# Shaping a Minibinder for a VOC Domain-Containing Protein

A helical phenylalanine is the lone aromatic residue at this site on the target, a VOC domain-containing protein. Around it lie other nonpolar side chains, glycines and a few charged residues. All structures and binding effects described here are computed, and none has been measured.

Target sequence: MSEVTPVLAPFHLAFPVHDIAAARAFYGGVLGCPEGRSAPDWVDFNFYGHQIVAHLAPEEVGHRKTSAVDGDAVPVRHFGVVLSMPEWEAAADKLRAAGIDFIIEPHIRFKGEVGEQATMFFLDPSGNAMEIKAFADMASLFAK

Starting minibinder, 68 residues: QPVTPEALAVARVLLDFARAAKRRAKRLGLYTPAKRRNDRRNNRIRERFLAENFGMSDAQYRAWARQQ

Co-folded model of the target and the binder:
Amino acid sequence: MSEVTPVLAPFHLAFPVHDIAAARAFYGGVLGCPEGRSAPDWVDFNFYGHQIVAHLAPEEVGHRKTSAVDGDAVPVRHFGVVLSMPEWEAAADKLRAAGIDFIIEPHIRFKGEVGEQATMFFLDPSGNAMEIKAFADMASLFAK
Amino acid sequence: QPVTPEALAVARVLLDFARAAKRRAKRLGLYTPAKRRNDRRNNRIRERFLAENFGMSDAQYRAWARQQ
Repeated sequence: MSEVTPVLAPFHLAFPVHDIAAARAFYGGVLGCPEGRSAPDWVDFNFYGHQIVAHLAPEEVGHRKTSAVDGDAVPVRHFGVVLSMPEWEAAADKLRAAGIDFIIEPHIRFKGEVGEQATMFFLDPSGNAMEIKAFADMASLFAK
Repeated sequence: QPVTPEALAVARVLLDFARAAKRRAKRLGLYTPAKRRNDRRNNRIRERFLAENFGMSDAQYRAWARQQ
């Protein structure tokens, strides 16, 4: 009858950035994600309960930019998080308040329907593609 | 009154975002009058954000940005 609902293990992601100070300014300053540990060439952030690590690796970012020309298409590789609707709205408000130019503006898809979801798509300062989503009903996350 | 290193770092990020978005729009032939109006609006939003959250006044931001 009573069940212990497992807490999802935090996700861990390392990603390349051109500049650690820029990563701090964006993830910490604009998005409000607390820092964790750091070194001169990496910094981790508490990204809505998950650990993401910006690693200074400008060669990796610049190399891929040549293949995925800016503005031609959103790169297939992107990362983000699925938040509650209020958390998603708060994140969108922070990015809007900072004047970020979105690739896909924050909006609601399938409003009033099964599968109603919020999404937004943007780049970090190093060109890493990010998508932050929410569902009106989290059961829809894996629905068919 | 003095601009902090934190404020400069955030200002740099936001300015670089705006410049990259403009370059992208021009390359795609999408640097329309509507886009230019939106860019002016976003510039004012950025200035307000820096002033309200990081203590960098509009005058300080504009003077700094002209040198970047």

Each trial makes one mutation in the parent, meaning the best design so far, and is judged against it.

## Trial 1

Q: What does F54Y do on the binder's second helix?

A: The predicted effect is positive, and Y54 is carried forward. F54 rests against target G29, whereas tyrosine forms a hydrogen bond to that residue's backbone. Glycine leaves its backbone accessible, which probably suits a ring tipped with a hydroxyl.

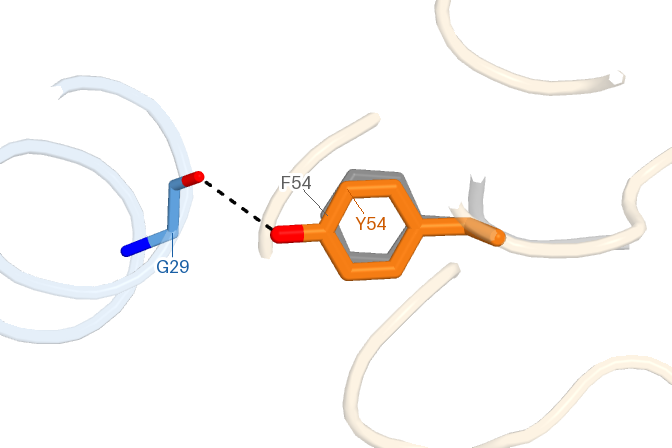
F54Y beside target G29, with the old side chain in gray, the new one in orange and the target in blue. Each close-up shows one of several predicted models, with close polar atoms joined by dashes; the text counts only contacts that most of the models share.

## Trial 2

Q: How does D39L, also on the second helix, fare?

A: It scores about level with the parent, which stays. Neither aspartate nor leucine holds a steady contact with the target in this comparison, so removing the charge appears to change little.

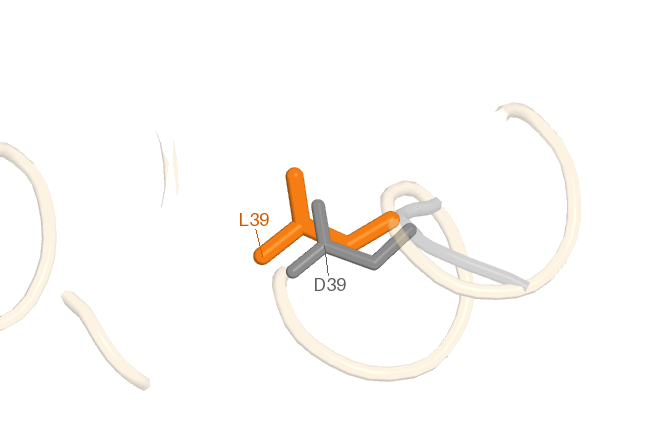
D39L, with no target residue near enough to be drawn.

## Trial 3

Q: What follows when I45R puts a charge on the second helix?

A: The variant is a better predicted binder and becomes the parent. I45 lies against target A97, while arginine only grazes R96, A97 and G99. Elsewhere, binder N42 gains a contact with target G99. The benefit may be indirect, since arginine's own contacts do not explain it.

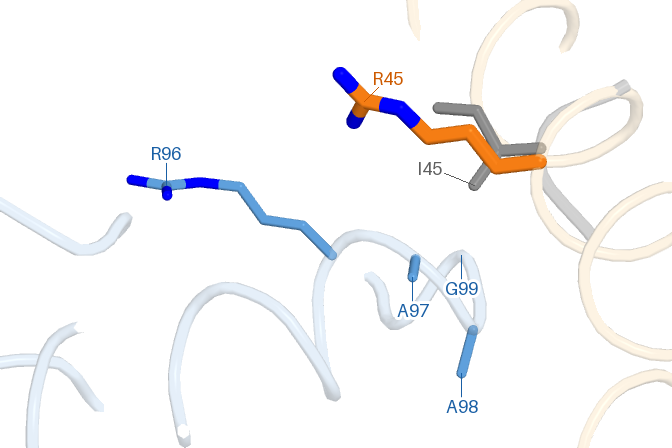
I45R with target R96, A97, A98 and G99.

## Trial 4

Q: What is the effect of A21V on the binder's first helix?

A: By the model, this design is far less likely to bind, so A21 stays. Both residues touch target D101, and binder Y54 even gains packing against target G29, so the contacts leave the drop unexplained. Valine branches close to the backbone and may fit this helical position poorly.

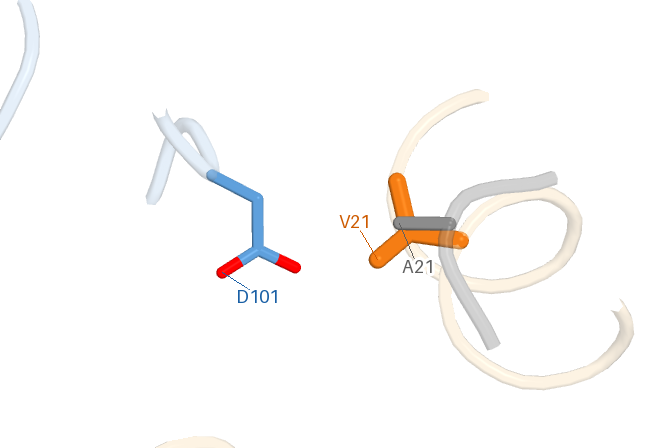
A21V next to target D101.

## Trial 5

Q: How does F17M, on the first helix, compare with the parent?

A: It scores far above the parent and replaces it. F17 sits against target F26, I100, L123, D124 and P125. Methionine keeps all of these except L123, and binder L14 now reaches target V30. A flexible nonpolar chain plausibly fits this largely hydrophobic patch better than a rigid ring, letting the helix settle.

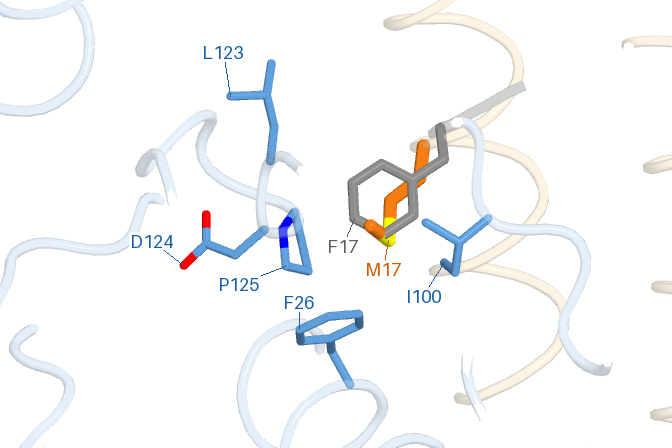
F17M among target F26, I100, L123, D124 and P125.

## Trial 6

Q: What happens with L28Q, farther along the first helix?

A: Predicted binding is essentially unchanged, and L28 remains. Neither leucine nor the polar glutamine engages the target steadily, which suggests that the position lies outside the working interface.

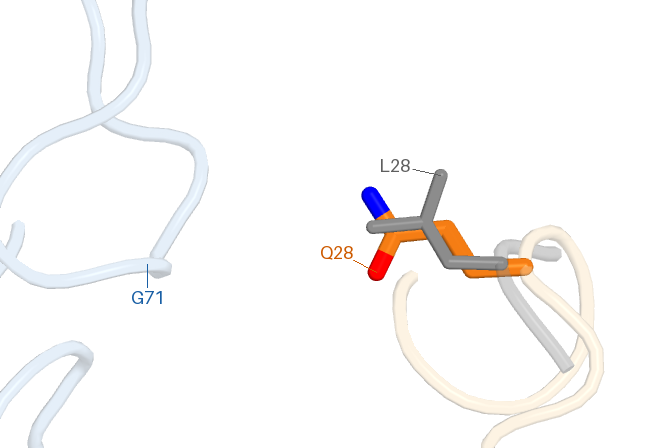
L28Q with target G71.

## Trial 7

Q: What does a positive charge at that position, L28R, do?

A: The design is about as likely to bind, by the model, and the parent stands. Arginine brushes target G71 where leucine has no lasting contact, but so light a touch apparently adds little.

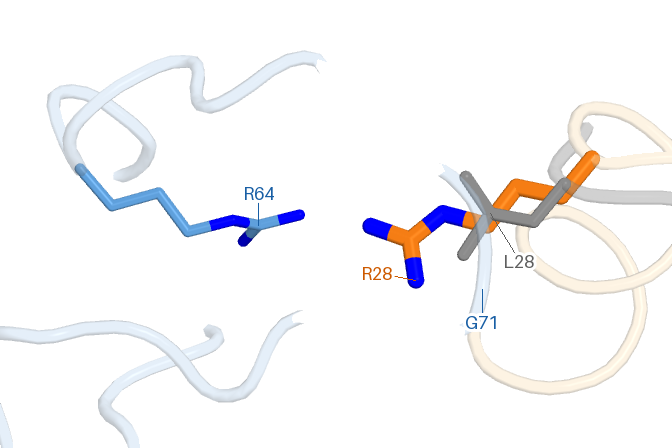
L28R with target R64 and G71.

## Trial 8

Q: How does the first helix take L14W?

A: The predicted effect is strongly negative, and L14 is retained. Tryptophan keeps leucine's contacts with target V30 and A98 and adds a hydrogen bond to the A98 backbone. Binder R24, N38 and R46 also gain contacts with target I103, E105 and G99, respectively.

However, binder V10 and V13 both lose target A25, and Y54 loses its hydrogen bond to target G29. The bulky ring seems to lever the binder away from that target helix, at a cost the new contacts do not repay.

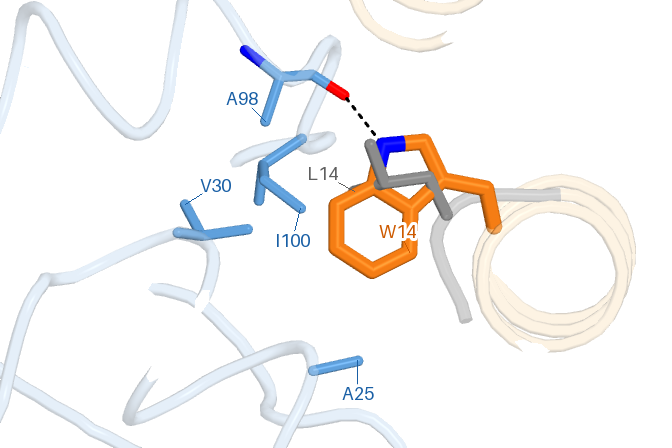
L14W amid target A25, V30, A98 and I100.

## Trial 9

Q: Where does L28H, on the first helix, rank?

A: It ranks alongside the parent and is not adopted. Histidine, like leucine, finds no steady partner on the target, again suggesting a peripheral position.

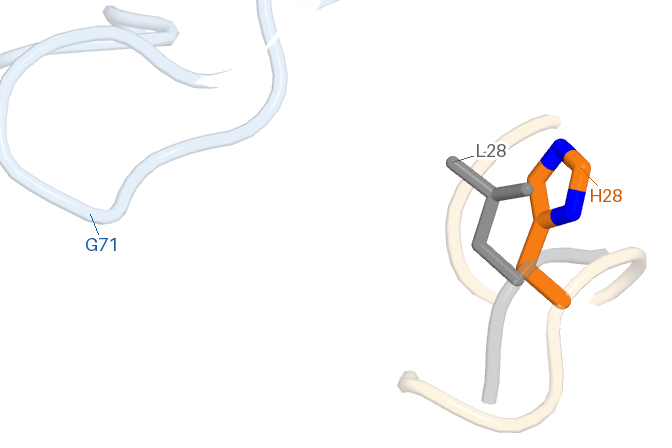
L28H with target G71.

## Trial 10

Q: What does D39L do on the second helix now that the parent carries R45 and M17?

A: The predicted effect is again neutral, so D39 stays. Here the aspartate sits near the like charge of target D101, and leucine replaces that pairing with packing. Binder R24 gains a contact with target I103, but binder N38 loses its hydrogen bond to D101. These changes may cancel.

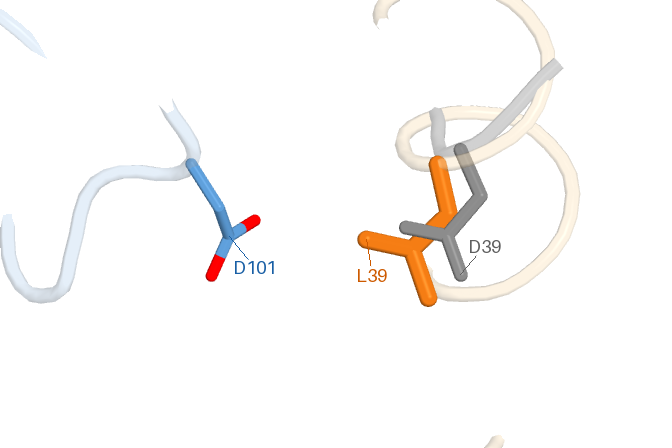
D39L beside target D101.

## Trial 11

Q: What comes of A21N on the first helix?

A: The variant is a comparable predicted binder, and the parent is kept. Asparagine touches target D101 as alanine does, while binder N42 takes over from N38 in hydrogen bonding to D101. Since asparagine is tolerated, valine's penalty probably reflects shape or chemistry more than size alone.

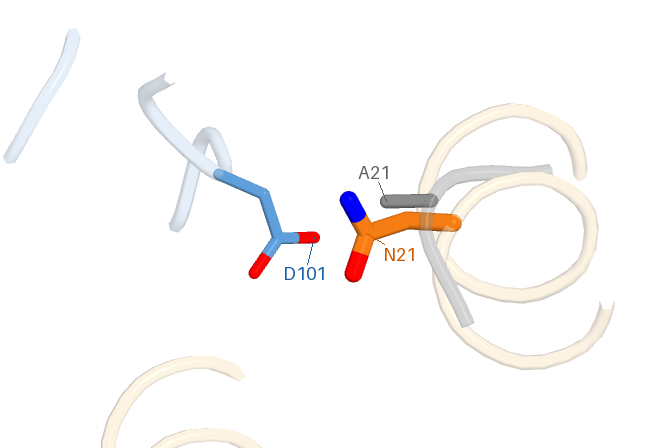
A21N next to target D101.

## Trial 12

Q: How does K35R, exchanging basic residues on the second helix, turn out?

A: It scores about the same as the parent, leaving K35 in place. Either side chain forms a salt bridge with target D101, so the two look interchangeable.

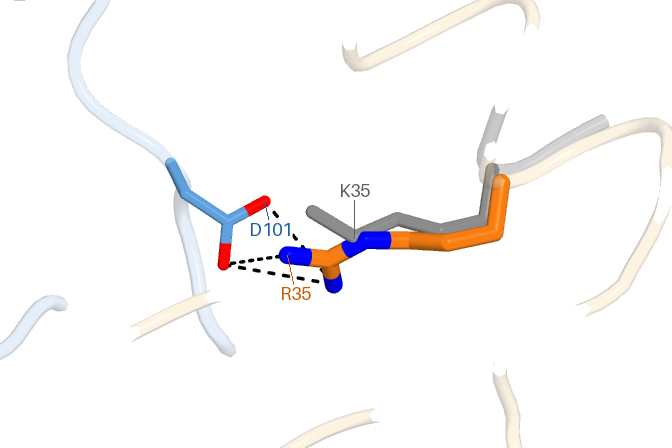
K35R with target D101.

## Trial 13

Q: What does R45N change on the second helix?

A: The prediction hardly moves, and R45 remains. Arginine's glancing contacts with target R96, A97 and G99 give way to a hydrogen bond from asparagine to the R96 backbone. Binder N38 loses its bond to target D101, possibly offsetting the gain.

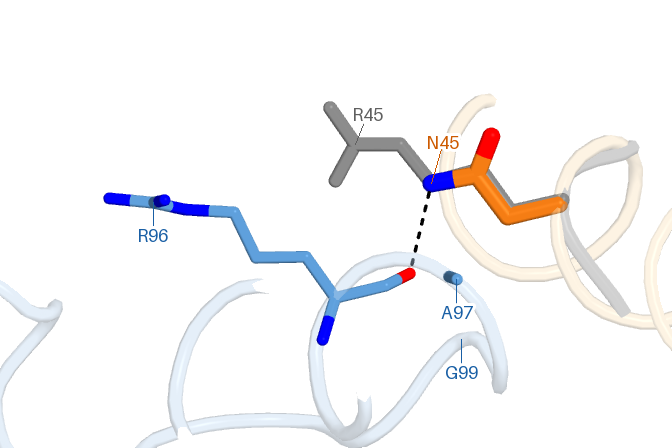
R45N with target R96, A97 and G99.

## Trial 14

Q: What is the result of M17T on the first helix?

A: It makes a much poorer predicted binder, so M17 is kept. Methionine spans target F26, I100, D124 and P125, whereas threonine scarcely reaches P125. The short, polar side chain presumably leaves the hydrophobic patch unfilled.

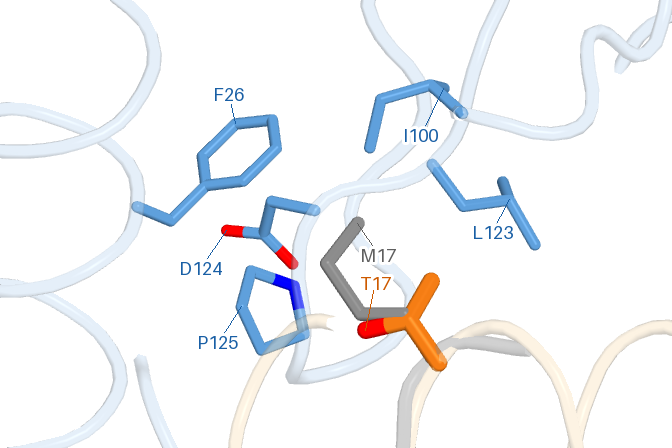
M17T among target F26, I100, L123, D124 and P125.

## Trial 15

Q: How does K35S, on the second helix, compare?

A: By the model, binding is about equally likely, and the parent is unchanged. Serine gives up the salt bridge to target D101 and makes no steady contact. Binder D39 also ceases to sit near D101, so reduced repulsion may balance the lost attraction.

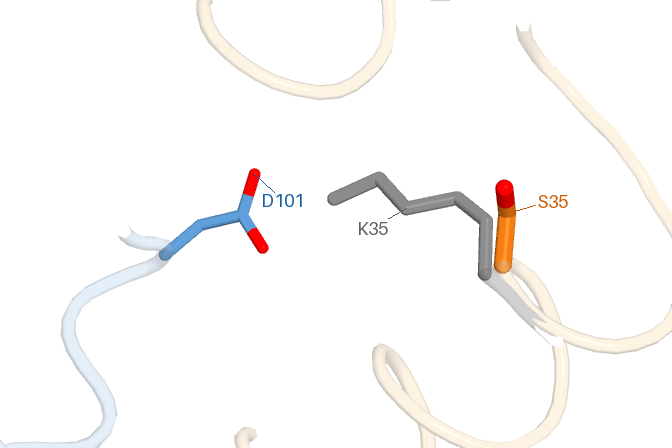
K35S with target D101.

## Trial 16

Q: What does N42H bring to the second helix?

A: It roughly ties with the parent, and N42 stays. Histidine keeps asparagine's contact with target G99 and extends to D101. Meanwhile, binder V10 loses target A25 and binder N38 loses its bond to D101, perhaps making an even trade.

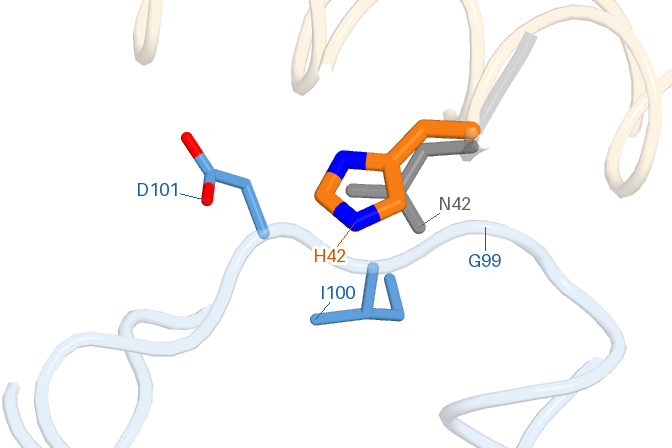
N42H with target G99, I100 and D101.

## What the target asks of a binder

The best design comes from trial 5 and combines F54Y, I45R and F17M. It is a far better predicted binder than the start, and its interface is modelled with confidence.

Final sequence: QPVTPEALAVARVLLDMARAAKRRAKRLGLYTPAKRRNDRRNNRRRERFLAENYGMSDAQYRAWARQQ

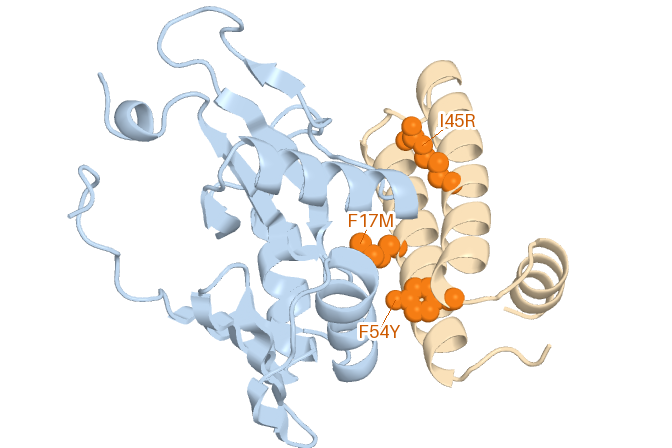
The whole final complex, with the target in pale blue, the binder in pale orange and the side chains that differ from the start as orange spheres.

On the binder's first helix, the predictions favor a nonpolar face of well-matched size. Position 17 does best with long, flexible methionine against target F26, I100, D124 and P125. Leucine suits position 14 against target V30 and A98, while binder V10 and V13, neither varied here, cover target A25.

On the second helix, they favor tyrosine at 54, bonding to the target's G29 backbone, and polar arginine or asparagine over isoleucine at 45. Binder F49 lies against target A97 and A98, and binder R41 pairs with target E105, though neither is tested. Binder positions 28, 35, 39 and 42 tolerate the substitutions tried without improving.

The predictions disfavor tryptophan at 14, threonine or phenylalanine at 17, and valine at 21, where alanine or asparagine serves. Fit in the nonpolar core appears to matter more than extra contacts around it.